The target is (S)-benzoin forming benzil reductase.

Target sequence: MNYLIITGGTRGLGEEIVKSFAKEDTHIISIARGENQELQALVEARGGKFTPIQFDLADIEKVENLMEEVFHRIDKKSANSIHLVNNAGIVAPIKPIERCEAEEIIKSQHVNLVAPMLMISSFCKMTASLHCEKRVINVSSGAAKRPIFGWSSYGSSKAGLDLFSQGAALDQEKTEHPVKVLSFYPGIMDTDMQAEIRSSAKEDFINVETFQNYKEEGKLLPPKQVAEVVVQLLETDSFPNGEVVAVQDYL

Starting nanobody, numbered sequentially along the chain like the target: DVQLVESGGGLVQAGGSLRLSCAASGFTIREATMYWGRQAPGKGREWVSGIFAGGDETAYASSVKGRFTISRDNAKNTLYLQMNNLKPEDTALYYCVKRSYGGDGDGSDGPVEDYWGQGTQVTVSS

Backbone model:
Amino acid sequence: MNYLIITGGTRGLGEEIVKSFAKEDTHIISIARGENQELQALVEARGGKFTPIQFDLADIEKVENLMEEVFHRIDKKSANSIHLVNNAGIVAPIKPIERCEAEEIIKSQHVNLVAPMLMISSFCKMTASLHCEKRVINVSSGAAKRPIFGWSSYGSSKAGLDLFSQGAALDQEKTEHPVKVLSFYPGIMDTDMQAEIRSSAKEDFINVETFQNYKEEGKLLPPKQVAEVVVQLLETDSFPNGEVVAVQDYL
Amino acid sequence: DVQLVESGGGLVQAGGSLRLSCAASGFTIREATMYWGRQAPGKGREWVSGIFAGGDETAYASSVKGRFTISRDNAKNTLYLQMNNLKPEDTALYYCVKRSYGGDGDGSDGPVEDYWGQGTQVTVSS
Repeated sequence: MNYLIITGGTRGLGEEIVKSFAKEDTHIISIARGENQELQALVEARGGKFTPIQFDLADIEKVENLMEEVFHRIDKKSANSIHLVNNAGIVAPIKPIERCEAEEIIKSQHVNLVAPMLMISSFCKMTASLHCEKRVINVSSGAAKRPIFGWSSYGSSKAGLDLFSQGAALDQEKTEHPVKVLSFYPGIMDTDMQAEIRSSAKEDFINVETFQNYKEEGKLLPPKQVAEVVVQLLETDSFPNGEVVAVQDYL
Repeated sequence: DVQLVESGGGLVQAGGSLRLSCAASGFTIREATMYWGRQAPGKGREWVSGIFAGGDETAYASSVKGRFTISRDNAKNTLYLQMNNLKPEDTALYYCVKRSYGGDGDGSDGPVEDYWGQGTQVTVSS
């Protein structure tokens, strides 16, 4: 049995990752606020298993209990692989720092950074004795590499996630059965997240026209193509452990 | 300004057939994941069948598999549900639904806000 634990797996990139991973002898544990019964039916029709768990990642105090629930659904003795994809995130707030509400900033960090950190920590603890392949891919962003006007919360959360991924990979190298961890930059995709960015007022997000031009010029990546790269990274013999990788390097 | 207008419901005897239509506007139906939901009197909403964005992959609830067929006509921007061998338990208000791109799918974790039509009534007499 090959297990995939995924956050945000019911729509967009996450949905396409699930579709690309699903086959016989797969068990997908989807952590999301919403339902996707067509995705569940598709996975089951391919001979896989789909376990939806409704959960709000902003509830960081409950993440450890969530991971206990997740691992109750995993047969650790018979697992061939157990993988975690931290895909869920939010782009808000998109506005200058002086116009952000404290609650918006806090939620951004909780969803994009703290929840993944707690999930990785729990994942490493709960798989420490297992000999199977154990991989974590954290969906990050190129926004982590440089400041962008109006995007300080999002960019900082992804920069923190990149450093945490590198640190977790380093720590795991000292263990008998290491979890391998990387950060992944998915590029500019045709998604609702990109539509939210494009709907920003110019005074909140000076670069809004640049993102509108990406759509108009046909430069957006199909989520299916990006998802195929993620699954390739989960299944490769040469996982780039502790690295920050971009989808463009695999296209 | 997403709009979904269902039609084709009605009264039919058990074993009969109906075809539901959903005229969509405000978006390109080929690029959206669409599904049919239904709600029987006194019960919650039930997912019936879906068709994925960008292709013709489809999925069905076990209760309707082999009897119902979801399809779309991209030129007419219209979703269909062909319902054959109808049973009294298929009696429900049938909704056309556009799956929202927001929420959990693109690294976002927010509320799920699918777009629902007004529904069309299907009544199957025994």

All structures described here, and every gain, loss or lack of change, are computed estimates rather than measurements.

The first variant, D114->T, is expected to reduce affinity. D114 lies in the binder's CDR3 and has no lasting contact with the target, yet with threonine there the complex cannot be modelled reliably. The contacts do not explain this, though the aspartate may support the loop's shape.

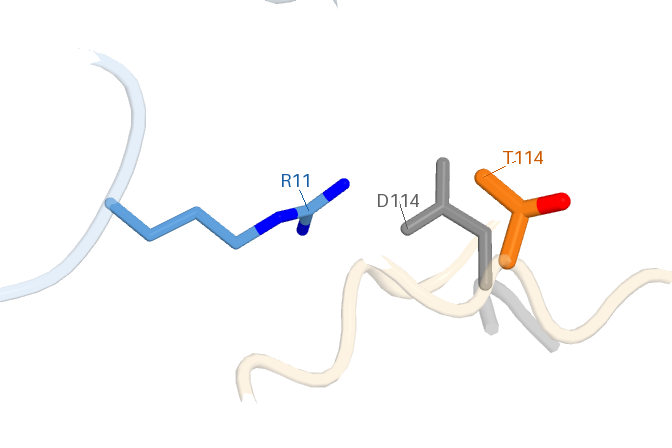
D114->T laid onto the earlier pose near target R11, with the old side chain gray, the new one orange and target residues blue. Each close-up shows one of several predicted models, with close polar atoms joined by dashes; the discussion ignores those that don't recur across predictions.

R99->H, also in CDR3, is expected to leave affinity about unchanged. The arginine forms a salt bridge with target E38 and a hydrogen bond to the backbone of E35. Histidine hydrogen-bonds to E38 and rests against it and N36, while binder G110 and V112 pick up target R33. These contacts may offset the lost charge pair, and R99 stays.

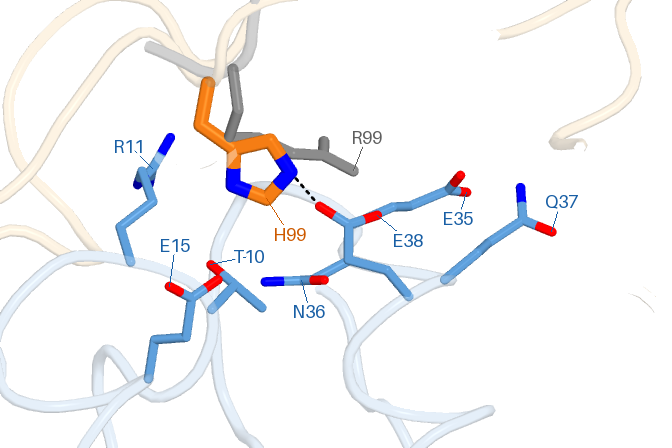
R99->H with target E35, N36 and E38.

The CDR3 replacement S108->N is expected to help. Serine only grazes target G89 and M193. In a shifted pose, asparagine hydrogen-bonds to target D56 and the backbone of L57, and lies against the target's L57 and V111. Binder R99 and D104 give up some contacts, but the longer amide appears to anchor the loop better. This variant becomes the best design so far.

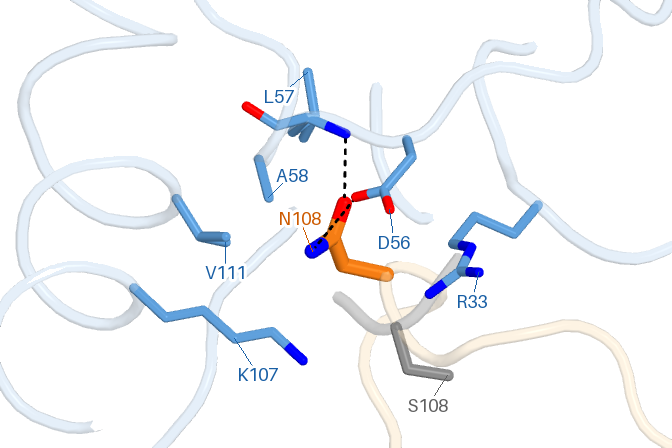
S108->N, with the old binder laid onto the new pose, beside target D56, L57 and V111.

With Y35->L/F52->Y/D109->Y/G110->I, affinity is expected to fall sharply. Before the change, F52 in CDR2 nestles among target E15, K19, E38, L39 and L42, and D109 in CDR3 pairs with target R11 and bonds through its backbone to R33. Binder Y35 and G110 only brush the target. The variant has no dependable binding mode, and the loss cannot be assigned to any one replacement.

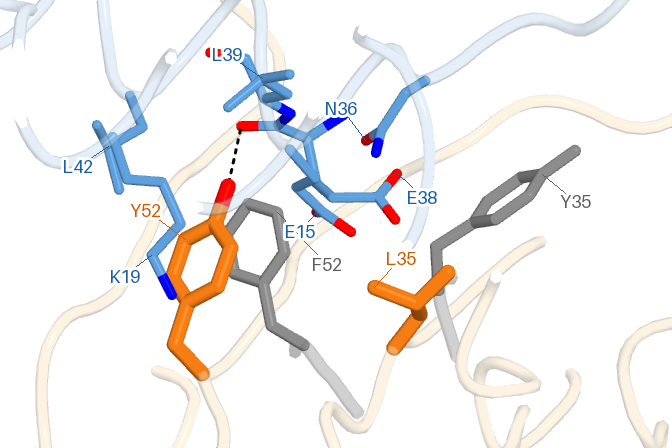
F52->Y and Y35->L with target E15, K19, E38, L39 and L42.

F52->W alone is expected to hurt badly. The phenyl ring fits between target L39 and L42 and the side chains of E15, K19 and E38, a helical surface whose carbon atoms suit a flat, nonpolar group. With tryptophan, no convincing complex emerges, suggesting that the site has little room for a larger ring.

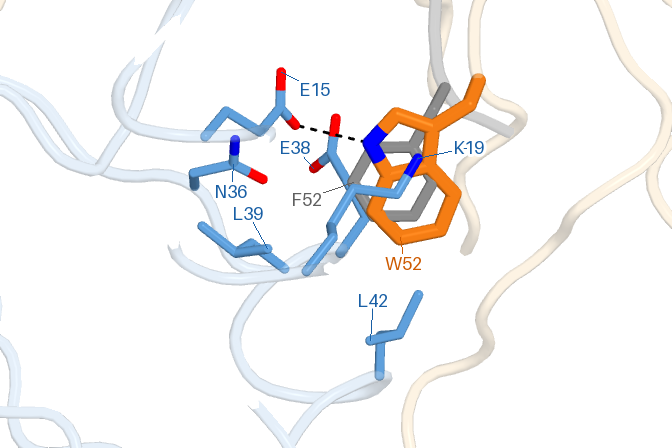
F52->W among target E15, K19, E38, L39 and L42.

D106->Y, in CDR3, is expected to enhance affinity greatly. Aspartate only leans on target M193, a poor partner for a charge. Tyrosine lies against target V91, A92 and E196 and makes a backbone hydrogen bond with V91. Binder N108 also moves, leaving target D56 and V111 for N87, A88 and G89. An aromatic ring probably suits this largely nonpolar loop better, and the variant is now the best design so far.

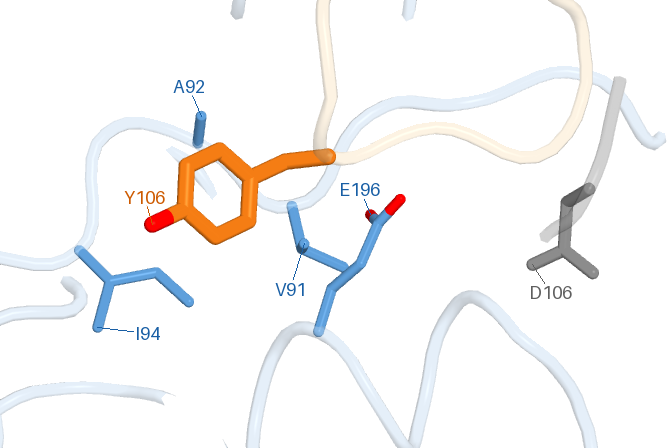
D106->Y, with the old binder laid onto the new pose, beside target V91, A92 and E196.

Reverting with N108->S is expected to cause a large loss. The asparagine hydrogen-bonds to the backbone of target N87 and G89 and sits against A88 and M193, whereas serine merely skims this region. Binder Y106 finds new partners in target D56, I90 and V111, evidently without compensating. The amide's reach seems important, so N108 is kept.

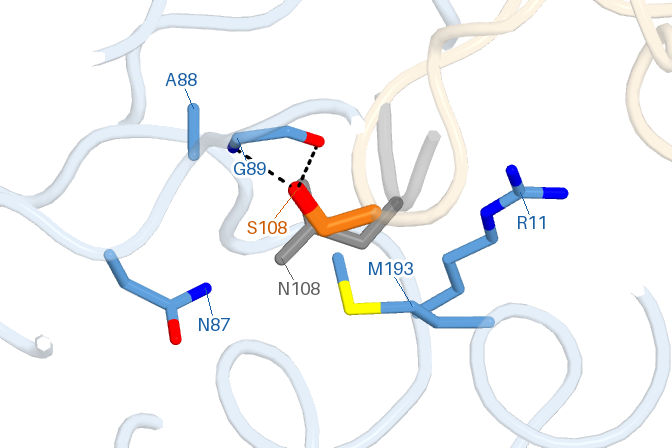
N108->S near target N87, A88, G89 and M193.

P111->R in CDR3 is also expected to reduce affinity steeply. Proline lightly touches target R33 and G34, and arginine does little more at G34 and E35. The pose shifts, and binder Y101 loses its hydrogen bond to target E35 while N108 loses N87 and A88. A long, positive side chain near target R33 may unsettle the loop.

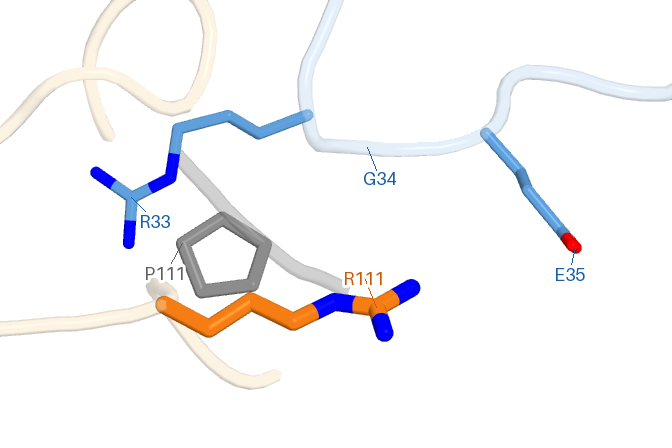
P111->R beside target R33, G34 and E35.

A large drop in affinity is expected from A59->L in CDR2. The alanine's methyl group fits against E38, A41 and L42 on a target helix. Leucine leaves the binder without a reliable placement, most likely because the surfaces already meet too closely to admit a branched side chain.

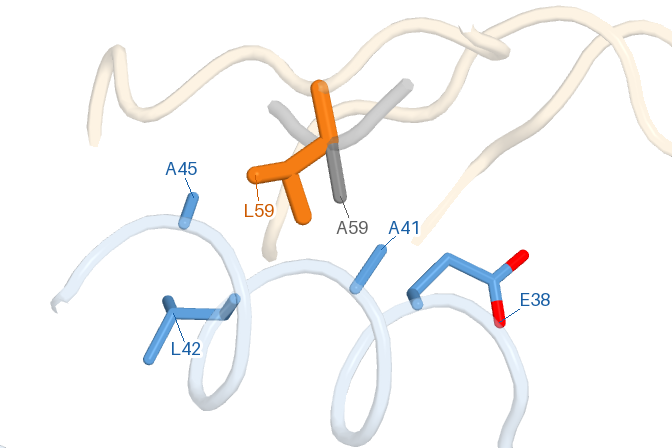
A59->L facing target E38, A41, L42 and A45.

G102->L, in CDR3, is expected to hurt. Neither residue keeps a contact with the target, so the effect appears indirect. Binder Y101 trades side-on contact with target T10 for a hydrogen bond to its backbone, and D109 loses its contact with target G8 and its bond to the backbone of R33. Glycine's flexibility may help this version of the loop settle.

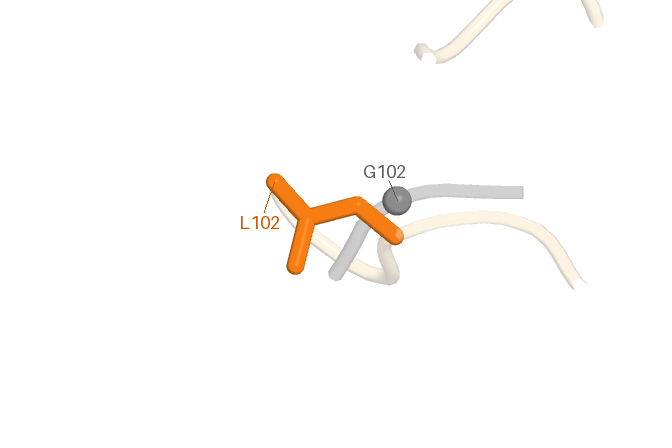
G102->L, with no target residue close enough to be drawn.

The combination G102->L/G107->L/P111->L/E113->Q, all in CDR3, is expected to enhance affinity. Binder G107 offers only backbone hydrogen bonds, to target R11 and E196. Leucine there covers target G89, I90, V91 and M193 and bonds backbone to backbone with G89. Binder L111 rests on target R33, L102 just reaches R11, and position 113 stays out of contact.

The neighbours adjust too: binder Y106 gains target D56, I90 and K107, while Y101 loses contacts with T10 and E35, and N108 its bond to N87. Added nonpolar contact is a plausible source of the gain, but this variant cannot apportion the credit. All its replacements are carried forward in the new best design so far, including L102, which was unfavorable alone.

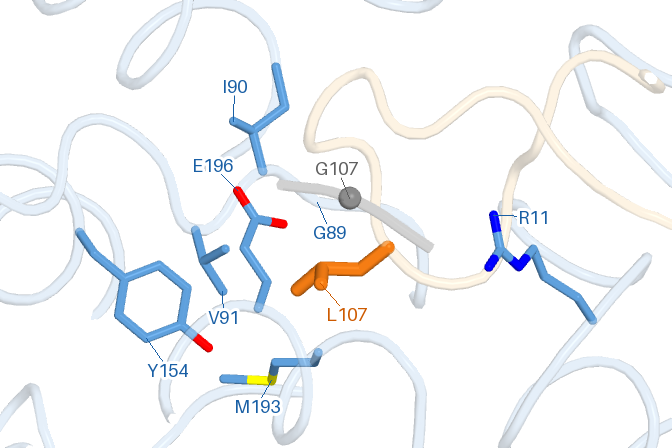
G107->L with target G89, I90, V91 and M193.

L107->N is expected to hurt severely. Asparagine still touches target M193 and hydrogen-bonds to R11, E196 and the backbone of V91, but it gives up leucine's close fit over G89, I90 and V91. Binder N108 also slips from target G8 and L13 toward A88. Polar bonds are apparently a poor substitute for burying this hydrophobic patch.

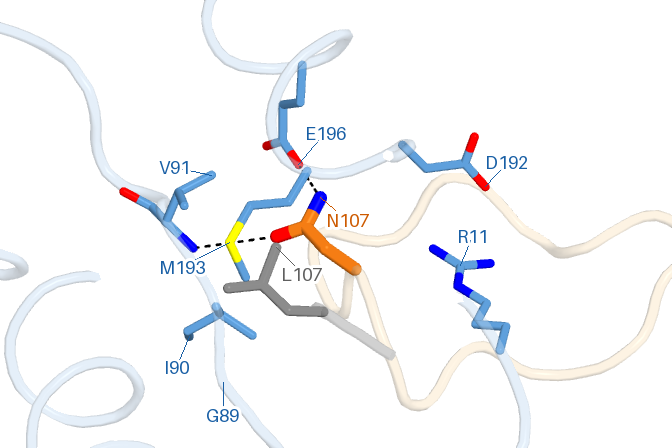
L107->N near target R11, I90, V91, M193 and E196.

For Y101->S in CDR3, a large reduction in affinity is expected. The tyrosine lies against target R11, and an aromatic face is a good partner for an arginine side chain. With serine, no well-defined complex is obtained. The ring may both cover R11 and brace the loop.

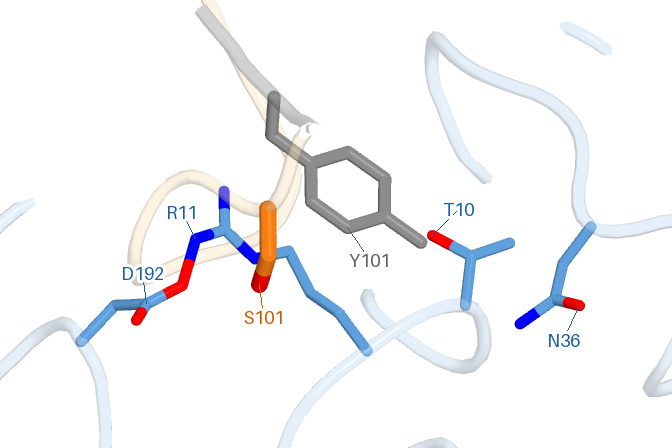
Y101->S laid onto the earlier pose near target T10 and R11.

The CDR2 charge reversal E57->R is expected to reduce affinity drastically. Glutamate forms salt bridges with target K19 and R46 and lies across L42. Arginine would put a positive charge between these positive residues, and the resulting repulsion probably explains why the variant has no credible pose.

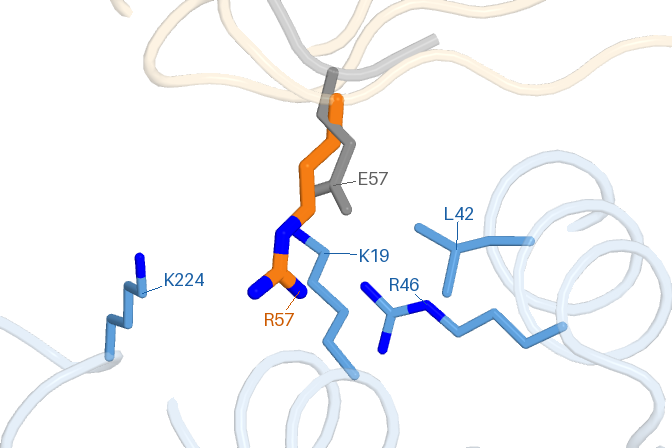
E57->R with target K19, L42 and R46.

E31->D/F52->L/L107->G/N108->S is expected to hurt heavily. Binder E31, in CDR1, has no regular partner, but the others are well engaged: F52 around target L39 and L42, L107 on I90, V91 and M193, and N108 with G8, R11, L13 and N87. With all of them shortened, the binder cannot be placed with confidence. N108->S was already costly in an earlier design, but the individual shares here are unknown.

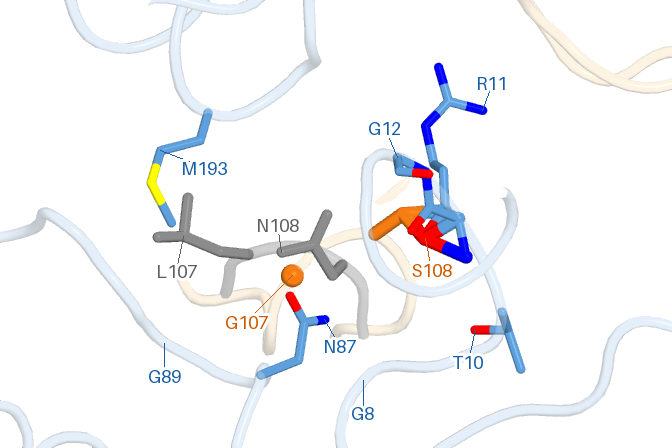
N108->S and L107->G near target G8, R11, N87, G89 and M193.

On its own, F52->Y is expected to reduce affinity greatly. Tyrosine keeps the contacts with target E15, K19, E38 and L42, and replaces nonpolar contact with L39 by a hydrogen bond to its backbone. So modest a change hardly accounts for the size of the loss. As with tryptophan, a snug site may resist extra atoms, and burying a hydroxyl could add to the cost.

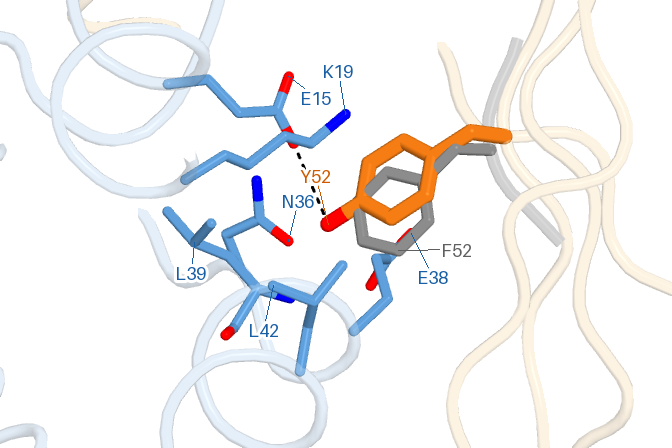
F52->Y among target E15, K19, E38, L39 and L42.

The single reversion L107->G is expected to hurt. Glycine only skirts the patch around target G89, I90 and M193, the backbone bond to G89 disappears, and binder N108 again drifts from target G8 and L13. This isolates a contribution from leucine. The loss is smaller than with asparagine, suggesting that an empty patch costs less than a polar group placed on it.

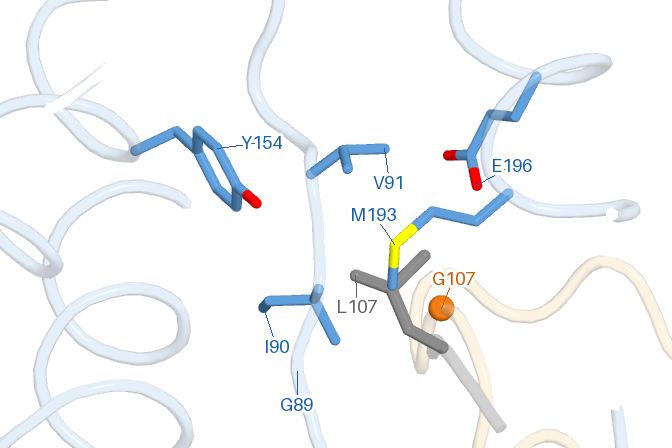
L107->G near target G89, I90, V91 and M193.

The best design overall carries G102->L/D106->Y/G107->L/S108->N/P111->L/E113->Q. It has a confidently modelled interface and is expected to bind far more strongly than the starting nanobody.

Final sequence: DVQLVESGGGLVQAGGSLRLSCAASGFTIREATMYWGRQAPGKGREWVSGIFAGGDETAYASSVKGRFTISRDNAKNTLYLQMNNLKPEDTALYYCVKRSYLGDGYLNDGLVQDYWGQGTQVTVSS

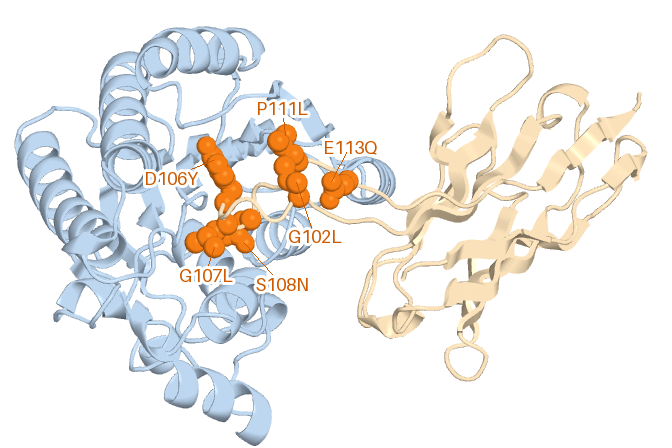
The whole final complex, with the target pale blue, the binder pale orange and side chains that differ from the start as orange spheres.

Against the target's helices, the predictions favor keeping the starting chemistry. Binder position 52 needs phenylalanine beside target L39 and L42, position 57 an acid facing K19 and R46, and position 59 a small side chain such as alanine. Binder T33, W47 and R99 gather around target E38, with histidine tolerated at 99.

Against the target's loops, they favor a CDR3 with aromatic and hydrophobic side chains beside a polar anchor. In the final model, binder Y101 covers target R11, Y106 meets R33, D56, I90, K107 and V111, and L107 fills the patch at I90, V91 and M193. Binder N108 bonds to the target backbone at R11 and L13, while D104 and D109 pair with target R33 and L111 rests against it.

The predictions disfavor larger side chains at binder positions 52 and 59, arginine at 57 or 111, serine at 101 or 108, aspartate at 106, and asparagine or glycine at 107. They also argue against treating residues outside the contact surface as free to change, since lone replacements at 102 and 114 are both expected to weaken binding.